The surface that the binder covers is a patch of helices and loops on the target, a DUF4219 domain-containing protein, where aromatic, polar and charged side chains lie close together. The binder is a nanobody, whose variable loops CDR1, CDR2 and CDR3 stand on a conserved framework.

Target sequence: MMKWNSEKDFDGTNYTAWKTRVRAVMEANDLWDIATLRERPPRSGSRHDEDKFWHRERKAKAFLLETLTDDLVVSVGAKRYAYQVLEYLEQTYEAKTWGKSSGNA

Starting nanobody: QVQLVESGGGLVQAGGSLRLSCAASGSTSDTIVTGWYRQAPGKQRELVATIMSDDDTVYADSVKGRFTISRDNAKNTVYLQMNSLKPEDTAVYYCRHRIYEDDDLVDYWGQGTQVTVSS

Computed backbone of the complex, before any changes:
Amino acid sequence: MMKWNSEKDFDGTNYTAWKTRVRAVMEANDLWDIATLRERPPRSGSRHDEDKFWHRERKAKAFLLETLTDDLVVSVGAKRYAYQVLEYLEQTYEAKTWGKSSGNA
Amino acid sequence: QVQLVESGGGLVQAGGSLRLSCAASGSTSDTIVTGWYRQAPGKQRELVATIMSDDDTVYADSVKGRFTISRDNAKNTVYLQMNSLKPEDTAVYYCRHRIYEDDDLVDYWGQGTQVTVSS
Repeated sequence: MMKWNSEKDFDGTNYTAWKTRVRAVMEANDLWDIATLRERPPRSGSRHDEDKFWHRERKAKAFLLETLTDDLVVSVGAKRYAYQVLEYLEQTYEAKTWGKSSGNA
Repeated sequence: QVQLVESGGGLVQAGGSLRLSCAASGSTSDTIVTGWYRQAPGKQRELVATIMSDDDTVYADSVKGRFTISRDNAKNTVYLQMNSLKPEDTAVYYCRHRIYEDDDLVDYWGQGTQVTVSS
């Protein structure tokens, strides 16, 4: 079971650090490629292969939601796929991160 | 090989409206997000609006309620309707497409169209 420290939840202010931690956990669990659309559903696979893919897709999305504060879960929870959650967060917050400036320390 | 052409920019008085178009040519299947960005002289390029593959949208706070992004898939075109324009909206506006190509995500940018809002 993937573990996440809720003290590190994304609240809209530390996008780069949050994404770095999320990527590390998801890569360790073979979920990052699904979450970034680098792995797509099998086009002509068996039902077994499709069921395995959709199980991993649900795990990827569930993990992403676990890493967000409640307000953000409300904003993205209805999205169908993990990559849609990540794209929304990137479009909304990547340029606005408080930790992006090198002079901020 | 995708080419993006922005159009619809120009000079407009404050309070006016413009509609920008971003026409795409080439293979645009698997486009996952399209957006409008702007850059004013001496400033960094900033996000204005995006439309994602599920038609969800994101707007910069400074344009919410005034600008609307939309897509016409039959014409392979994305629009930015800009209402209640202000002098601070003056910038070059760029269209960006993120497209899934050959197992990779690729960004394409248009050449830009100038929007000038006079007070």

Every structure and outcome here is computed, and none comes from a binding experiment. Each mutant is built from the running best and compared with it. Swaps are always in the binder, and the residues they touch belong to the target.

What does M52L do in CDR2? The starting design cannot be placed reliably on the target, so M52 has no contacts to go by.

Prediction: The mutant ranks higher and becomes the running best. It takes up a defined position, with L52 against E87, Y88 and Q91 on a target helix. Leucine is less flexible than methionine and may fit this surface more snugly.

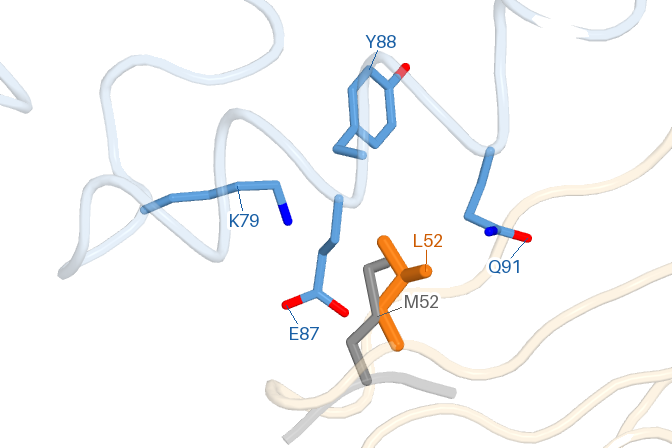
M52L is shown near target K79, E87, Y88 and Q91, with the old side chain gray, the new one orange and the target's residues blue. The close-ups each come from a single predicted structure, whose polar contacts are dashed; only those that persist from model to model count as bonds in the text.

Next door, S53 hydrogen bonds to target E87 through both backbone and side chain. How does S53D fare?

Prediction: It ranks higher, and the swap is kept. D53 hydrogen bonds to target Y83 and Q84 instead. Binder R98 gains a salt bridge to E87, while binder I32 and D56 settle against Y83 and Y88, respectively. Binder T50 and L52 lose their packing with Q91. The new carboxylate probably favors hydrogen bond donors over the acidic E87, shifting the interface around it.

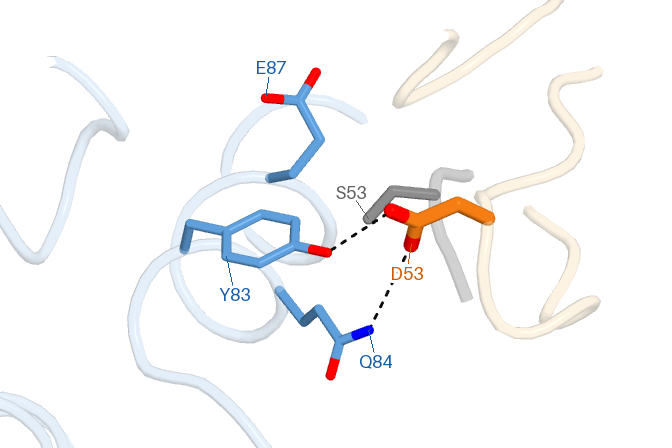
S53D is shown with target Y83, Q84 and E87.

D56 in CDR2 forms a salt bridge with target K79 and rests against Y88, while D103 in CDR3 only grazes L37 and R38. What follows from D56N with D103E?

Prediction: The pair ranks lower and is dropped. N56 keeps only faint contact with K79 and Y88, and E103 just brushes R38. Losing the charge that paired with K79 is a likely cause, though the swaps are not tested separately.

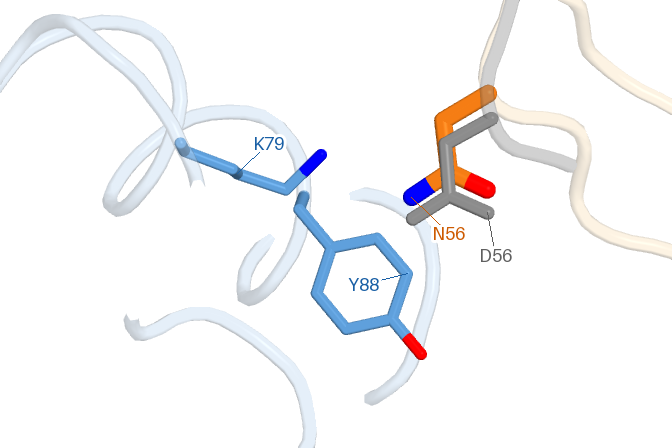
D56N is shown with target K79 and Y88.

What if D53Y is combined with D104L? D53 hydrogen bonds to target Y83 and Q84, and D104 in CDR3 makes a salt bridge with R38.

Prediction: This mutant ranks far lower, with no dependable placement on the target, and is set aside. Each swap trades a carboxylate that has polar partners for a larger, uncharged group, so either could be responsible.

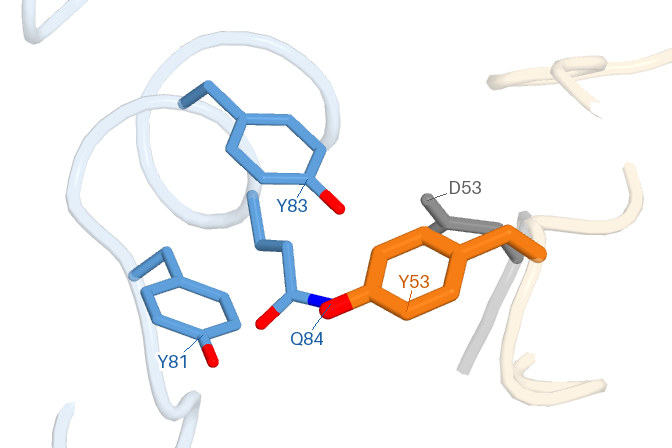
D53Y is overlaid on the earlier design's pose, beside target Y81, Y83 and Q84.

D30 in CDR1 forms a salt bridge with target R40, and R96 in CDR3 only just reaches Q91. How do D30N and R96E do together?

Prediction: They rank far lower, and the running best stands. The complex is too uncertain to read contacts from. One swap removes a negative charge and the other reverses a positive one, so a lost salt bridge or a disturbed CDR3 base might explain the fall.

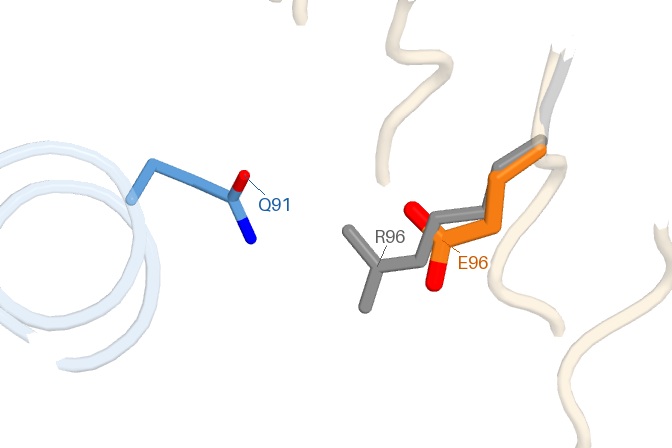
R96E is overlaid on the earlier design's pose, beside target Q91.

Suppose R96, with its light touch on target Q91, changes along with D54, a CDR2 residue salt-bridged to K79. Where do D54K and R96L land?

Prediction: The mutant ranks far lower, lacks a clear docking position and is discarded. A lysine at 54 would face the like-charged K79, which makes repulsion plausible, but losing R96 may matter as well.

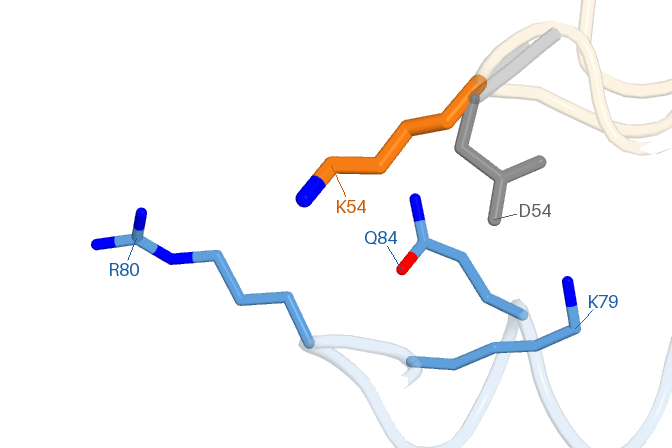
D54K is overlaid on the earlier design's pose, beside target K79, R80 and Q84.

V58 in CDR2 lies against target Y88, Q91 and T92. What comes of adding one carbon with V58I?

Prediction: The ranking is about level, so valine stays. I58 meets Y88 and Q91 but not T92. Binder T50 gains packing and a hydrogen bond with Q91, while binder Y37 loses its bond to that residue. Packing also lapses between binder L52 and target E87, and between binder D56 and target Y88. The gains and losses may cancel.

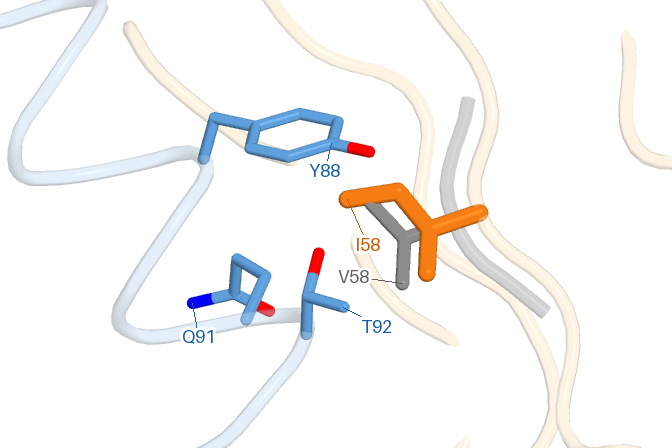
V58I is shown with target Y88, Q91 and T92.

V33 in CDR1 sits against target E87 and Q91, and L105 in CDR3 skims T36, L37 and E87. What happens when V33A shrinks one and L105F enlarges the other?

Prediction: The mutant ranks higher, and both swaps carry forward. A33 still touches E87, and F105 nestles against target L37 and Y83. Binder T50 regains packing with Q91, while L52 loses it with E87. The ring plausibly fills a hydrophobic space that leucine hardly reached, although the smaller residue at 33 may contribute too.

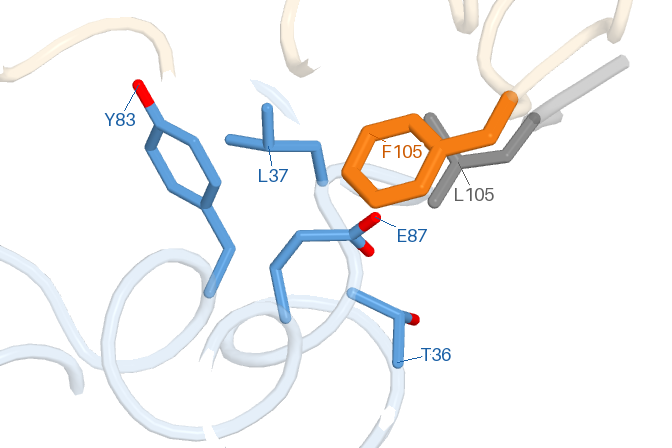
L105F is shown with target T36, L37, Y83 and E87.

In this new background, V58 still contacts target Y88, Q91 and T92. How does V58I fare here?

Prediction: It ranks about the same and is not adopted. I58 keeps all of valine's partners, which suggests that the extra carbon fits but adds little.

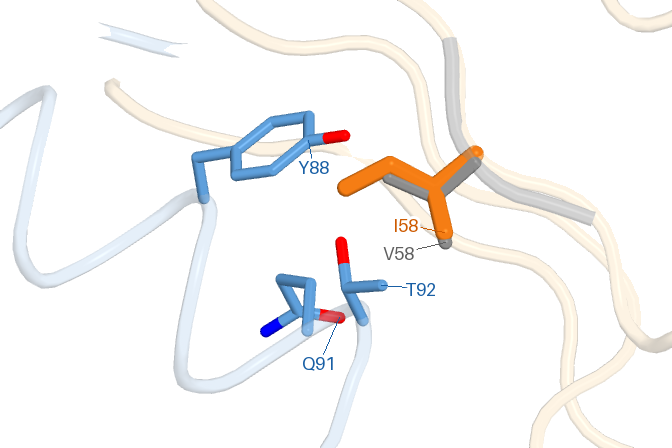
V58I is shown beside target Y88, Q91 and T92.

I32 in CDR1 leans on target Y83 and E87, while R96 has glancing contact with E87 and Q91. What is the effect of I32Y with R96L?

Prediction: The mutant ranks far lower, cannot be docked with confidence and is dropped. Tyrosine may be too bulky at 32. However, every mutant so far that replaces R96 has fallen steeply, so that arginine may matter more than its light contacts imply, though it has always changed alongside another residue.

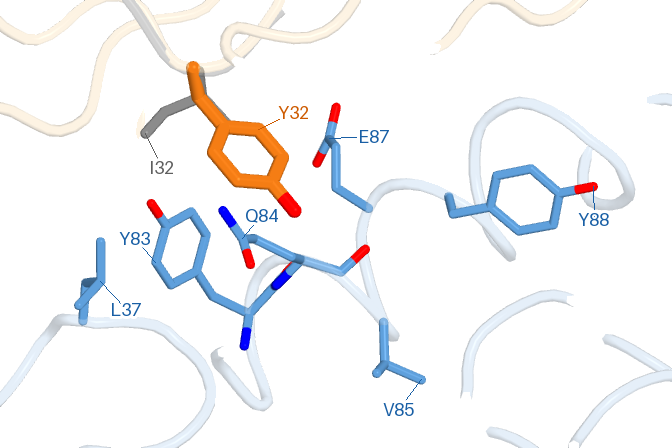
I32Y is overlaid on the earlier design's pose, among target residues including L37, Y83 and E87.

Y100 in CDR3 lies against target L37 and R40, and hydrogen bonds to R40 and the L37 backbone. D53 bonds to Y83 and Q84. What do D53G and Y100F bring?

Prediction: Together they rank far lower, with no trustworthy placement, and neither is kept. Phenylalanine lacks tyrosine's hydroxyl and glycine has no side chain, so hydrogen bonds are probably lost in both loops. The share due to each swap is unknown.

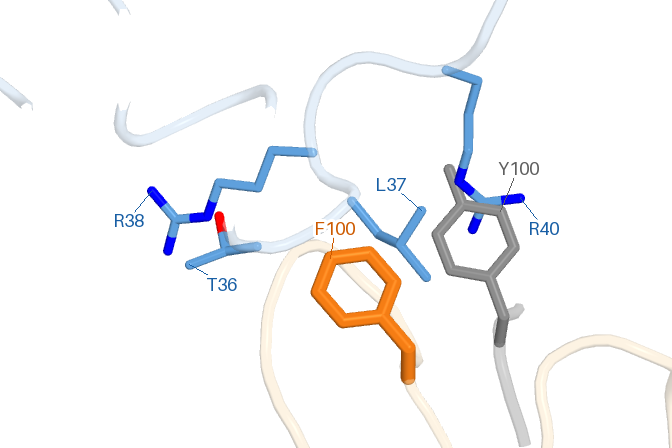
Y100F is shown with target T36, L37, R38 and R40.

R98 in CDR3 forms salt bridges with target E87 and E90. How does the design respond to R98A?

Prediction: It ranks far lower and loses its defined position, so arginine stays. Because this swap comes alone, the effect belongs to position 98. A long, positive side chain appears to anchor the binder to the acidic stretch of the target helix, and alanine offers neither the reach nor the charge.

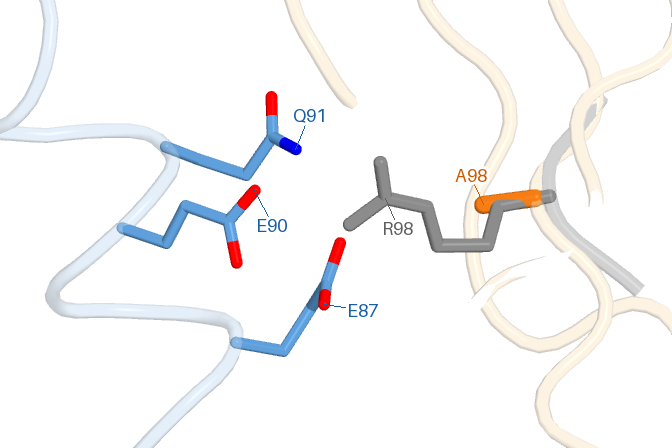
R98A is overlaid on the earlier design's pose, beside target E87, E90 and Q91.

F105 rests on target L37 and Y83. What does the larger ring of F105W do?

Prediction: Tryptophan ranks lower, and phenylalanine remains. W105 hydrogen bonds to the backbone of target T36 and lies against Y83 and E87, giving up L37. Binder D30 gains a salt bridge to R40, and binder Y100 gains packing with R38. These additions do not explain the drop; perhaps the hydrophobic fit against L37 is worth more.

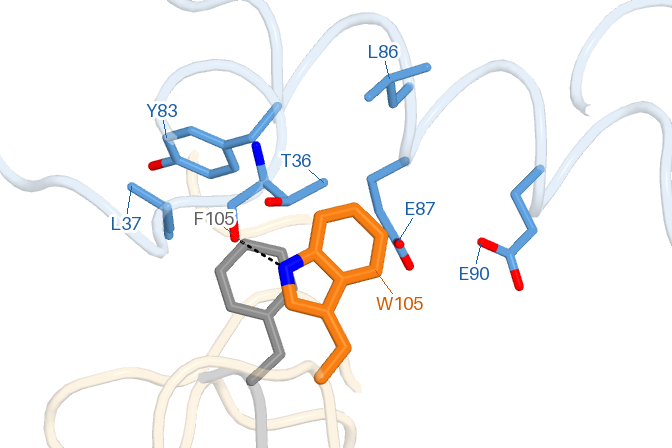
F105W is shown with target T36, L37, Y83, L86, E87 and E90.

T57 in CDR2 has no lasting contact with the target, and D104 forms a salt bridge with target R38. Where does T57L with D104E rank?

Prediction: It ranks higher and becomes the running best. L57 still makes no consistent contact, E104 only grazes R38, and binder R96 gains a hydrogen bond to Q91. The contacts at the swapped positions do not account for the gain, which may come indirectly from loop shape.

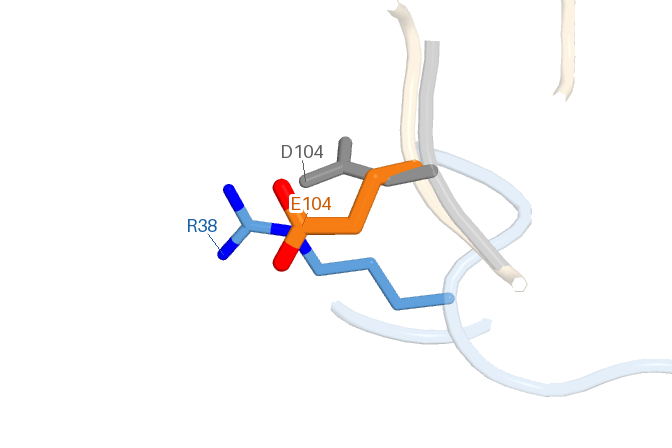
D104E is shown with target R38.

What about Y100M? The tyrosine presses against target L37 and R40 while hydrogen bonding to both.

Prediction: The mutant ranks lower and is not kept. M100 touches L37 and R38 but makes none of those hydrogen bonds. Binder F105 loses its packing with Y83, while binder D54 gains some with Q84. This target loop seems to favor a ring with a polar tip over a flexible hydrophobic chain.

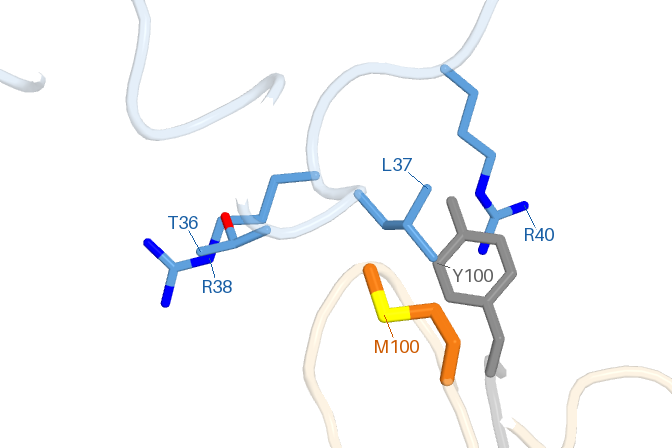
Y100M is shown with target T36, L37, R38 and R40.

I32 contacts target Y83 and E87, and D54 pairs with K79. What results from I32T with D54R?

Prediction: The pair ranks far lower, with no reliable arrangement on the target, and the running best is unchanged. As with D54K, a positive charge near K79 is a likely problem. Threonine also offers Y83 less hydrophobic surface, so neither swap can be singled out.

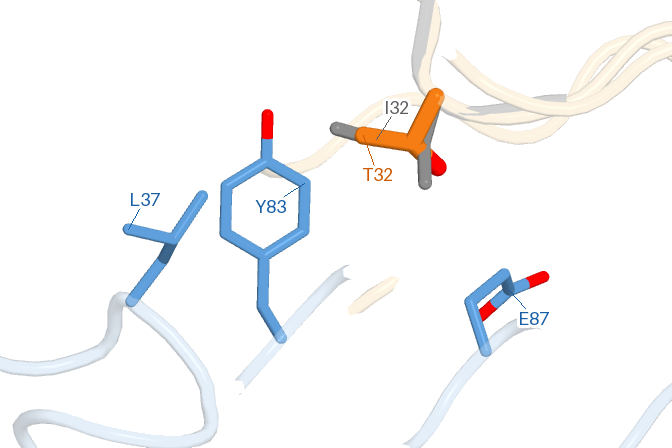
I32T is overlaid on the earlier design's pose, beside target L37, Y83 and E87.

L52 now sits against target Y88. How does the polar swap L52Q turn out?

Prediction: Glutamine ranks far lower and leaves the docking uncertain, so leucine is retained. An amide is costly to bury without hydrogen bond partners, and it probably suits the face of Y88 poorly.

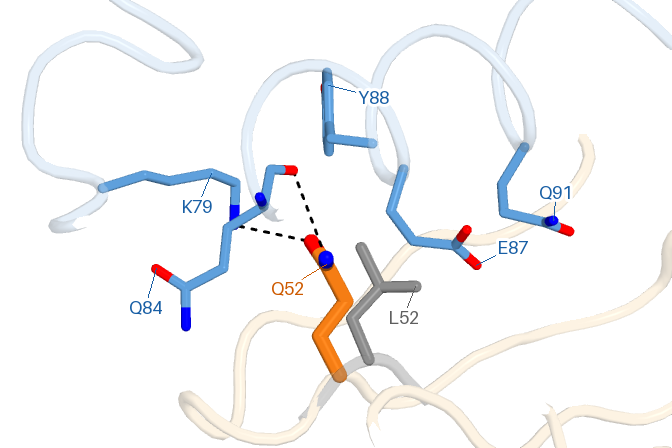
L52Q is shown with target K79, Q84, E87, Y88 and Q91.

What if the same leucine, lying against target Y88, is exchanged for its isomer in L52I?

Prediction: This mutant also ranks far lower, has no convincing placement and is dropped. Hydrophobicity alone is evidently not enough. Isoleucine branches closer to the backbone, and since methionine and glutamine also trail leucine, the site seems to select for shape.

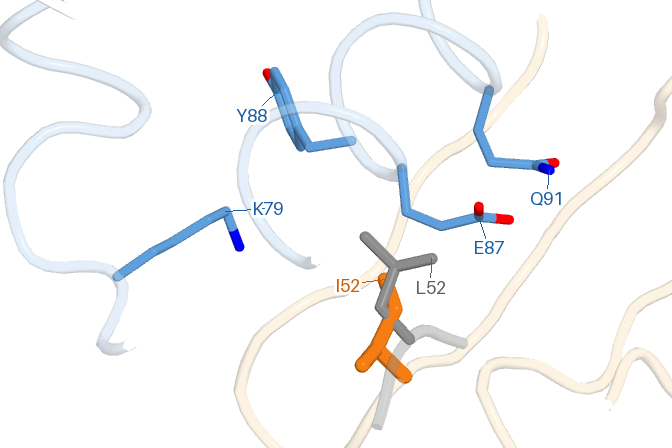
L52I is overlaid on the earlier design's pose, beside target K79, E87, Y88 and Q91.

V58 touches target Y88, Q91 and T92, while D103 now lies against R38 and forms a salt bridge with R40. How do V58L and D103T fare?

Prediction: They rank lower, and the running best holds. L58 keeps Y88 and Q91 but not T92, and T103 keeps R38 without the salt bridge. Binder T50 loses its hydrogen bond to Q91, and binder D56 its packing with Y88. The missing charge, a shifted CDR2 or both could be the cause.

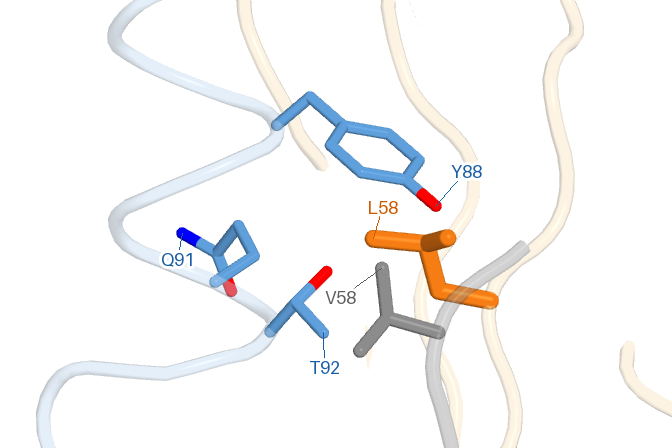
V58L is shown with target Y88, Q91 and T92.

The best design overall carries V33A, M52L, S53D, T57L, D104E and L105F. It ranks far higher than the start, and its predicted interface is moderately confident.

Final nanobody: QVQLVESGGGLVQAGGSLRLSCAASGSTSDTIATGWYRQAPGKQRELVATILDDDDLVYADSVKGRFTISRDNAKNTVYLQMNSLKPEDTAVYYCRHRIYEDDEFVDYWGQGTQVTVSS

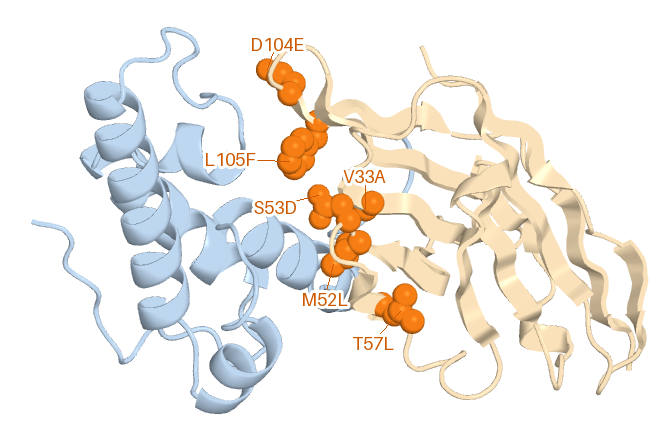
The whole final complex is shown with the target pale blue, the binder pale orange and the side chains that differ from the start as orange spheres.

The predictions favor a binder that combines close hydrophobic fit with matched charges. Along the target's helical surface, they favor leucine at binder position 52 against Y88 and arginine at 98 to bridge E87 and E90, each supported by swaps made alone. Aspartate at 53 supplies hydrogen bonds to target Y83 and Q84, isoleucine at 32 covers Y83 and E87, and valine or isoleucine serves at 58. Binder Y37, T50 and R96 hydrogen bond to target Q91.

Toward the target's loops, the predictions favor tyrosine at binder position 100, which both covers and hydrogen bonds to L37 and R40, and phenylalanine at 105, which spans L37 and Y83. Aspartates at 54 and 56 face target K79, and another at 103 faces R40, although the evidence for these acids comes only from paired swaps.

The rankings argue against changing the shape or polarity of binder L52, trimming R98, giving up the hydrogen bonds of Y100 or enlarging F105 to tryptophan. With less certainty, they also argue against replacing binder I32 or R96, or setting a positive charge opposite target K79.